A tryptophan on a helix was the most distinctive residue of this site on a DUF397 domain-containing protein from Nocardia. Around its broad indole ring lay a phenylalanine, several alanines, a loop and a scattering of charged side chains.

The target sequence was: MRSKWFKSSFSGSEHTCVEVRFAGDLVLVRDSKYLRDASNDPAAQPVIEVAAELWQVFLDVATGPDRTEVEGVPSIVMKSDGCVVVRAGDGTALTYTRSEWDAFIAGVWAAEFRLAA

The starting design, a 93-residue minibinder, was: SKKKKKRFKKFIKKFKKVFIKSVAKKSYSPLLDFLRKQFRYFSSSPEFYERLQELFAIIFKKLFELQKKKNVTSKDIKKALKEIKKAAKKALN

The two are predicted to dock like this:
């Protein structure tokens, strides 16, 4: 179980990626790009929270053919410009480039983000 | 069966084209789009899921390594595809 922030093995490297942290009953998601801008306040960094019991549901939605909305699971919208928006029920939103998102999905397919049974 | 062998052969033929395209474009998108269409929902049994994730890990590792190389030769691609085909036979058998 990973208690620190981590990213897909297939990400480019730097701070342009989907980051995930397993925090007990919650799985946390953030955008590593936020801190690349030194003017951004680290204490204000947006974080999407997903209940651990719903994490696999989120991964299934993220890899599946449709975007069925499920209560407690962030929505995923693929925009026409290629960007991907992930939005929690409380309105918190994270925007990723297609490249950043694709690297995350490759990691999901490779079972890098699965919570251990 | 003859149907299973024919479907595997057709899958591998399409996969090779998409894999080469993904290497050339330095992008995962062509391959991910292909896989999403081939594997609509990612579980039917724990054993099948575990075999598939191993295959996918090999696929993306090879793609990642090739996309990092400055000069990718046809020999490099052929070697990667040979390893992927072997893993795919094991997983999809």
């Amino acid at each position: 179980m990973r208690s620190k922030w981590f990213k897909s093995s297939f990400s480019g490297s730097e701070h342009t990626c989907v980051e995930v942290r397993f925090a007990g009953d919650l799985v946390l998601v953030r955008d590593s790009k936020y801190l690349r801008d030194a003017s951004n306040d680290p204490a204000a960094q947006p974080v999407i929270e997903v209940a651990a019991e719903l994490w696999q549901v989120f991964l299934d939605v993220a890899t599946g053919p449709d975007r069925t909305e499920v209560e407690g699971v962030p929505s995923i919208v693929m925009k026409s410009d290629g960007c991907v928006v992930v939005r929690a029920g409380d309105g918190t939103a994270l925007t990723y480039t297609r490249s950043e998102w694709d690297a995350f999905i490759a990691g999901v397919w490779a079972a890098e983000f699965r919570l251990a049974a | 069966s003859k149907k299973k062998k024919k479907r595997f052969k057709k899958f591998i033929k399409k996969f090779k084209k998409v894999f080469i395209k993904s290497v050339a474009k330095k992008s995962y998108s062509p391959l991910l789009d292909f896989l999403r269409k081939q594997f609509r929902y990612f579980s039917s049994s724990p054993e099948f899921y575990e075999r598939l994730q191993e295959l996918f890990a090999i696929i993306f590792k090879k793609l990642f390594e090739l996309q990092k190389k400055k000069n990718v030769t046809s020999k490099d691609i052929k070697k990667a595809l040979k390893e992927i085909k072997k893993a795919a036979k094991k997983a999809l058998n």

All structures and binding outcomes described here were estimated by computation, and none was measured. The binder met the target mainly through its second and third helices, which lay against the target's tryptophan, W109, and phenylalanine, F10. Each round altered the working design, the best found up to that point, and was judged against it.

The first round placed L35K on the binder, and predicted binding fell steeply. The leucine, in helix 2, had rested against the target's W109, whereas the lysine variant could not be placed on the target with confidence. A charged group was probably a poor replacement for a nonpolar surface beside the indole. The starting design was kept.

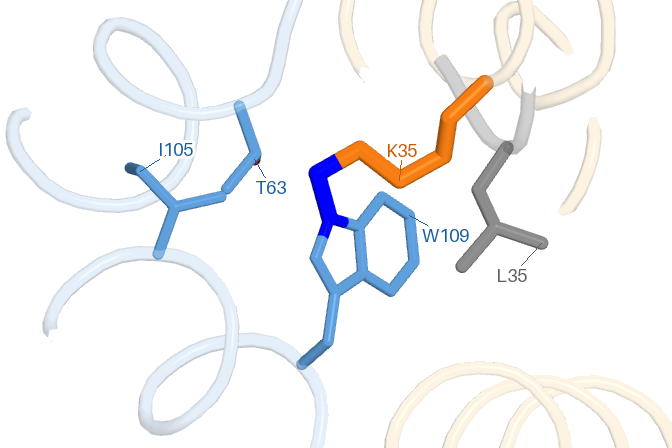
L35K is shown near the target's T63, I105 and W109, with the old side chain in gray, the new one in orange and target residues in blue. Throughout, dashed lines are the polar contacts of just the one model drawn; a bond that most other predictions lack is treated as absent in the text.

In round 2 the binder was changed by S29Y, F56L and F64I, and a large predicted impairment followed. In helix 2, tyrosine still touched the target's D102 but lacked the serine's hydrogen bond to it. In helix 3, the smaller L56 and I64 stayed against the target's W109 and F10, respectively. The binder shifted, its Y28 and R36 losing hydrogen bonds to the target backbone at F10 and T63. No single substitution could be blamed, and none was retained.

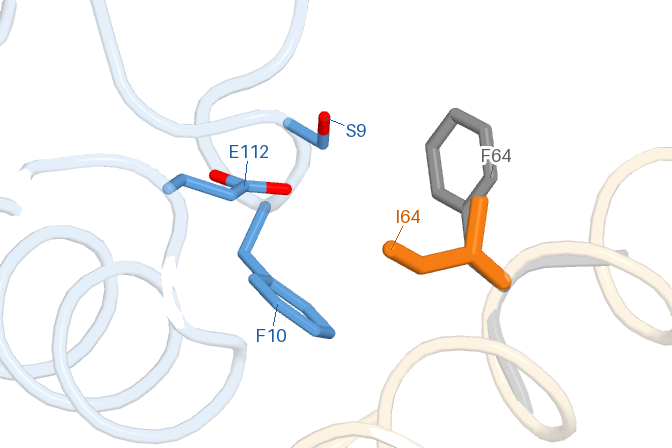
F64I is shown near the target's S9, F10 and E112, with the old binder laid onto the new pose.

Round 3 tested Y49N, which was inconsequential for predicted binding. The helix 3 tyrosine had leaned against the target's R114, and the shorter asparagine made no lasting contact. That interaction appeared dispensable, and the working design stayed as it was.

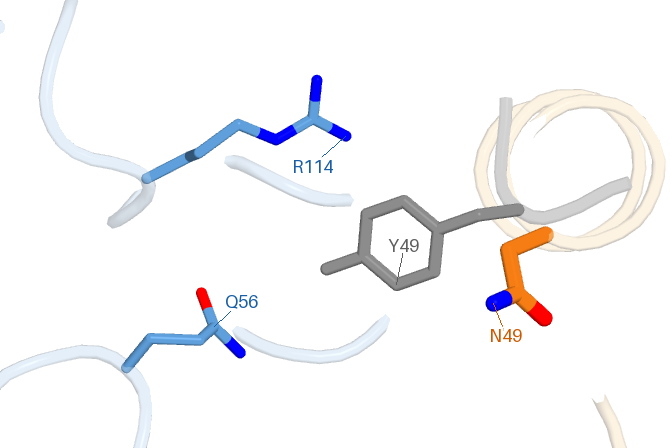
Y49N is shown with the target's Q56 and R114.

With Y41R in round 4, binding was expected to decrease sharply. Neither side chain at this helix 2 position made steady contact with the target. Yet the binder moved, losing the hydrogen bonds from its S29 to the target's D102 and from its R36 to the target's T63 backbone, despite new contacts elsewhere. The effect was presumably indirect, and the substitution was dropped.

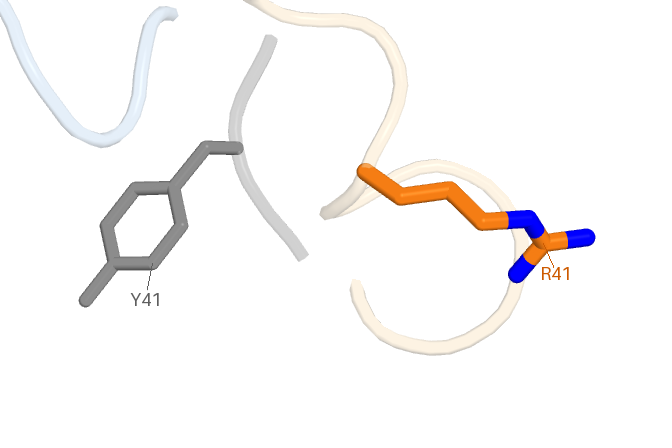
Y41R is shown with the old binder laid onto the new pose and no target residue close enough to draw.

Following K61I in round 5, the binder was predicted to bind much more weakly. The helix 3 lysine had only grazed the target's F10, and isoleucine made no steady contact. The binder's R36 again lost its hydrogen bond to the target's T63 backbone, but the contacts did not explain so large a decline. Lysine was kept.

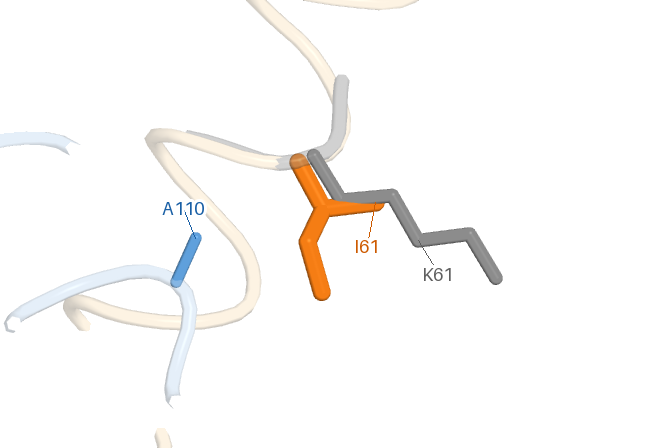
K61I is shown near the target's A110, with the old binder laid onto the new pose.

Round 6 put Y41E on the binder, and modelled binding dropped far below that of the working design. Glutamate also stayed clear of the target, while the neighboring F42 came away from the target's W109. Since both charges had fared badly here, the tyrosine, which was retained, may have supported the binder's own structure.

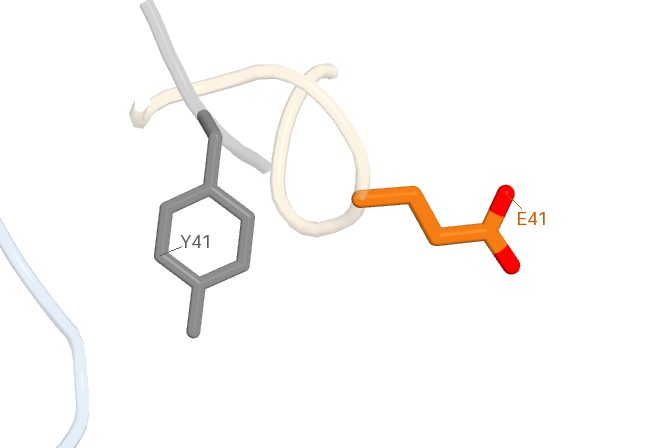
Y41E is shown with the old binder laid onto the new pose and no target residue within drawing range.

In round 7 the binder was changed by L32I, and the prediction was enhanced binding. The helix 2 leucine had lain against the target's D102 and I105, and isoleucine kept these contacts while also reaching W109. Branching closer to the backbone apparently fitted this surface better, even though the binder's Y28 left the target's A106 and its F39 left W109. This variant became the working design.

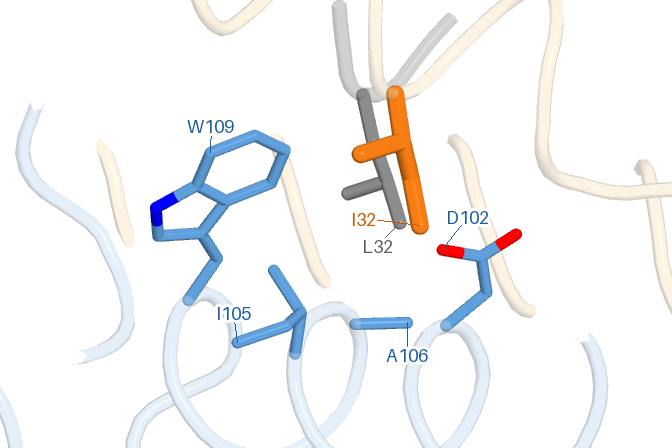
L32I is shown with the target's D102, I105, A106 and W109.

S29L, in round 8, was very harmful to predicted binding. The serine hydroxyl had hydrogen-bonded to the target's D102, whereas leucine merely brushed that residue and R98. The binder's R36 also lost its bond to the target's A62 backbone. Together with the earlier tyrosine variant, this suggested that the carboxylate favored a small hydrogen-bond donor. Serine stayed.

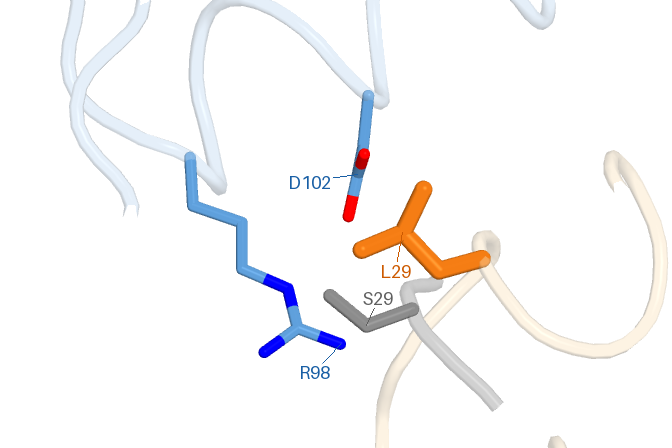
S29L is shown with the target's R98 and D102.

With S43K in round 9, binding was expected to stay level. This serine, in the loop between helices 2 and 3, had skimmed the target's D60 and T63. Lysine extended that light contact to the target's Q56 and G64 but formed no salt bridge with D60, so proximity to an opposite charge seemed to offer little. It was not adopted.

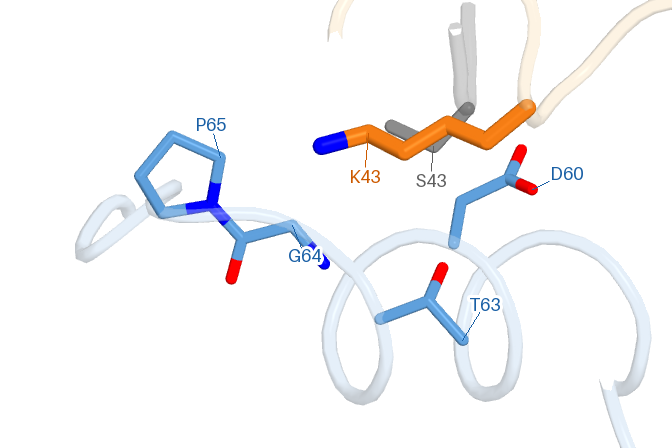
S43K is shown with the target's D60, T63, G64 and P65.

Following Q53F in round 10, the binder was predicted to bind about as strongly as before. The helix 3 glutamine had touched the target's A111 and hydrogen-bonded to R114. Phenylalanine gave up that bond and covered A110 and A111, while the binder's F42 gained contact with the target's T63. Nonpolar contact may have offset the polar loss, and glutamine remained.

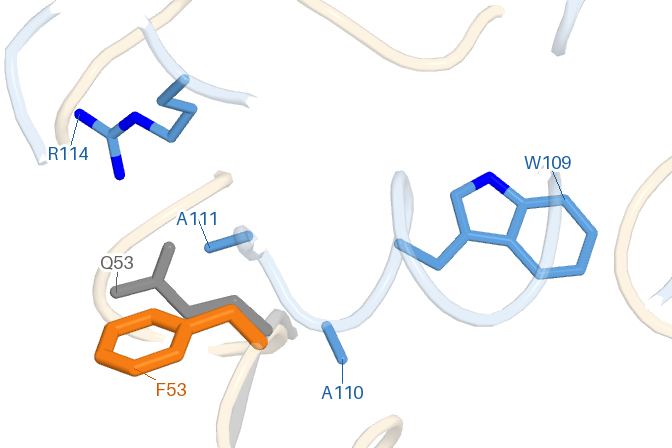
Q53F is shown with the target's W109, A110, A111 and R114.

Round 11 placed D33L on the binder and left computed binding flat. A salt bridge from helix 2 to the target's R98 gave way to a glancing contact, and the binder's Y28 regained the target's A106. The ion pair evidently added little net benefit, as is common where water competes for the charges. The working design was unchanged.

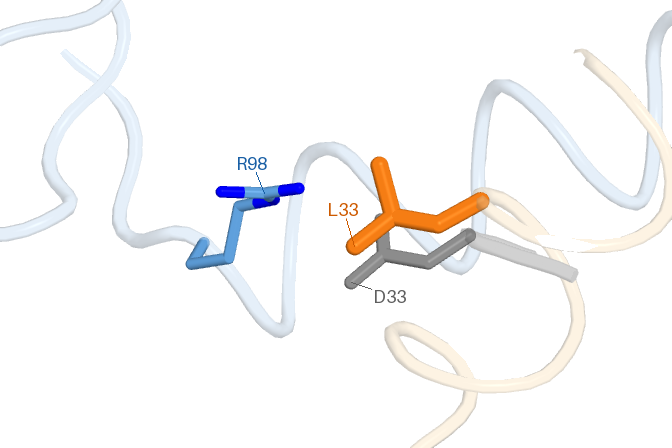
D33L is shown with the target's R98.

In round 12 the binder was changed by Y28E, I32Y and F56L, with severe predicted impairment. No reliable placement on the target emerged. The binder's Y28, in helix 2, had covered the target's F10, D102 and A103 and hydrogen-bonded to the F10 backbone, while its I32 and F56 had met the target's W109. Charge repulsion from D102, crowding by the new tyrosine and loss of the phenylalanine ring were all plausible but inseparable causes. The set was discarded.

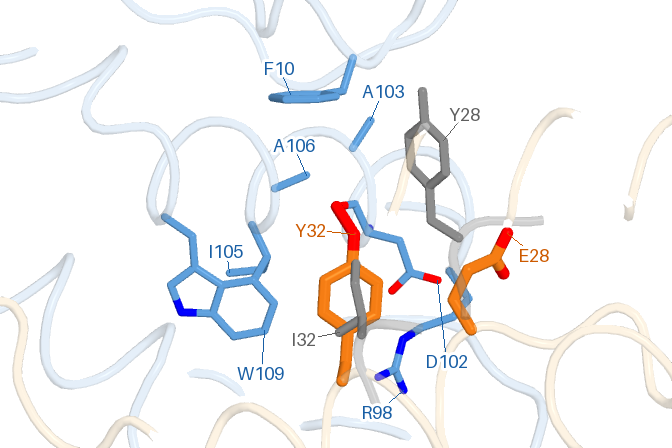
I32Y and Y28E are shown with target residues including F10, D102, I105 and W109.

Round 13 combined S29L, L35I and R36N, which together were harmful to predicted binding. Position 29 again lost its hydrogen bond to the target's D102, while I35 stayed against the target's W109. The binder's R36 had bonded to the target backbone at A62 and T63, but the short asparagine only grazed T63 and W109. The binder also lost the contact of I32 with W109 and the salt bridge from D33 to the target's R98. S29L had been damaging alone, so the part played by the others was unclear. None was carried forward.

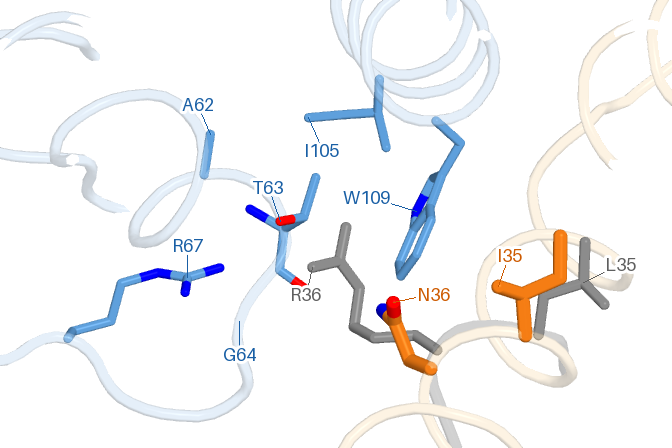
R36N and L35I are shown with target residues including A62, T63, R67 and W109.

With L35Y, Y49M and F60V in round 14, binding was expected to hold level. Y35 kept the target's W109 and added T63, M49 gave up a faint contact with the target's V108 and R114, and V60 in helix 3 still met the target's F10, A106 and W109. The binder resettled, bringing its F39 against the target's G64 and P65 and breaking the bond from its Y28 to the F10 backbone. In this combination, positions 35 and 60 seemed to tolerate uncharged side chains of different sizes. The working design stood.

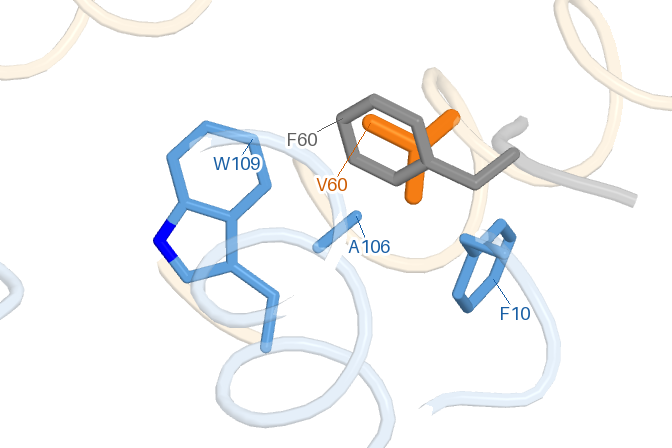
F60V is shown with the target's F10, A106 and W109.

Following Y28T in round 15, the binder was predicted to bind far more weakly. Threonine hydrogen-bonded to the target's D102 but lost F10 and A103 altogether. Because the tyrosine's backbone hydrogen bond had disappeared in round 14 without net cost, the broad coverage of its ring was probably what mattered. Tyrosine was retained.

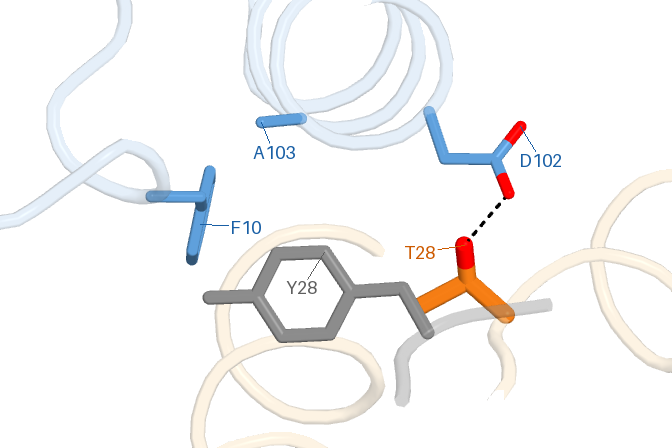
Y28T is shown with the target's F10, D102 and A103.

Round 16 put F42Y, Y49F and F64W on the binder, and predicted binding went down. The loop residue 42, by then without steady contact, reached the target's T63 and W109 as tyrosine. F49 settled against the target's R114, and W64 remained against its F10. These added contacts did not account for the decline, and the set was not kept.

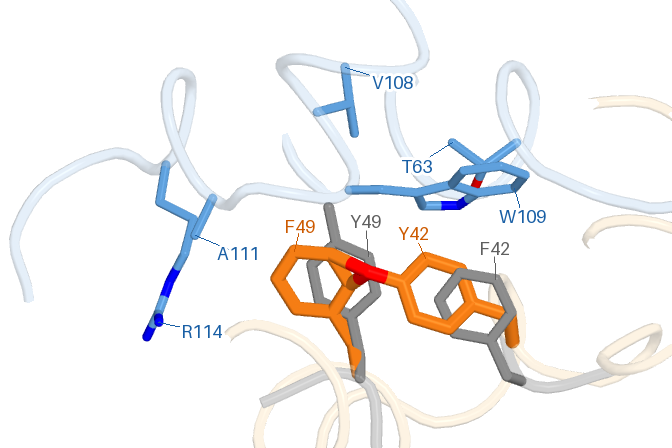
Y49F and F42Y are shown with target residues including T63, W109 and R114.

In round 17 the binder was changed by R36Q, F39Q and F60M, and predicted binding was enhanced. Q36 kept the arginine's hydrogen bonds to the target backbone at A62 and T63, without placing a positive charge near the target's R67. Q39 added a bond to the T63 backbone where phenylalanine had no longer made steady contact, and M60 preserved contact with the target's F10, A106 and W109. The binder's R40 also gained a hydrogen bond to the target's P65 backbone and a salt bridge with D66. Reduced repulsion and better pairing with the backbone offered a likely explanation, although no substitution was tested alone. All three entered the working design.

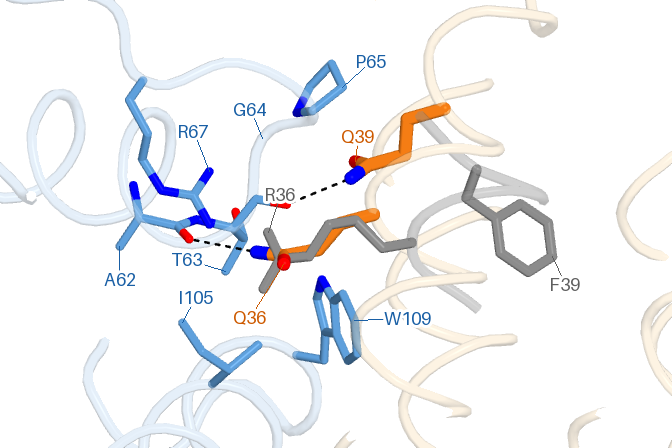
R36Q and F39Q are shown with target residues including A62, T63, P65, R67 and W109.

I12L, in round 18, was inconsequential for modelled binding. Neither side chain at this helix 1 position engaged the target, and so conservative an exchange probably disturbed little. It was not adopted.

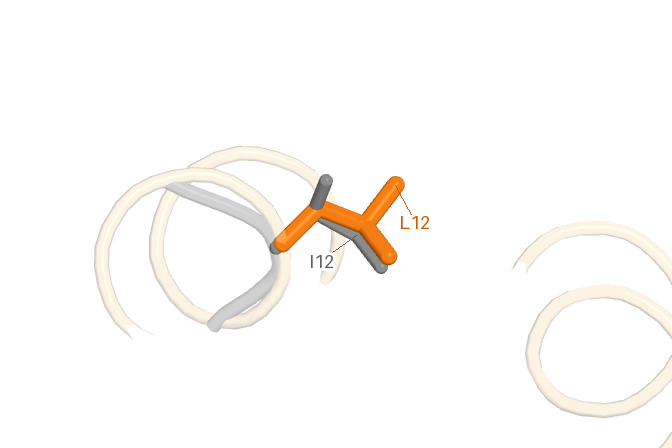
I12L is shown with no target residue near enough to draw.

The best design overall was that of round 17, carrying L32I, R36Q, F39Q and F60M. Its interface was modelled with confidence, and it was predicted to bind better than the starting design.

Its sequence was: SKKKKKRFKKFIKKFKKVFIKSVAKKSYSPLIDFLQKQQRYFSSSPEFYERLQELFAIIMKKLFELQKKKNVTSKDIKKALKEIKKAAKKALN

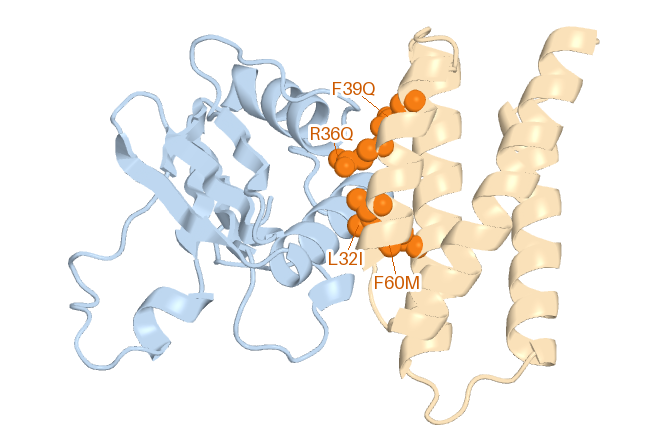
The whole final complex is shown with the target in pale blue, the binder in pale orange and the side chains that differ from the start as orange spheres.

The predictions favored a binder that covered the target's W109 and F10 with largely nonpolar side chains: I32, L35 and F56 at the tryptophan, Y28 and F64 at the phenylalanine, and M60 between them. The clearest preferences were for a large ring at binder position 28, isoleucine over leucine at 32, and a small hydrogen-bond donor at 29, facing the target's D102. Along the target's A62 to D66 stretch, they favored glutamines at binder positions 36 and 39 as neutral partners for the backbone, with R40 meeting the acidic side chain, though this evidence came from a combined change.

Binder positions 33, 43, 49 and 53 accepted quite different side chains with little predicted effect. The changes to avoid were lysine at 35, bulk at 29, loss of the ring at 28, either charge at 41 and isoleucine at 61, even though positions 41 and 61 had made little or no contact with the target when they were altered.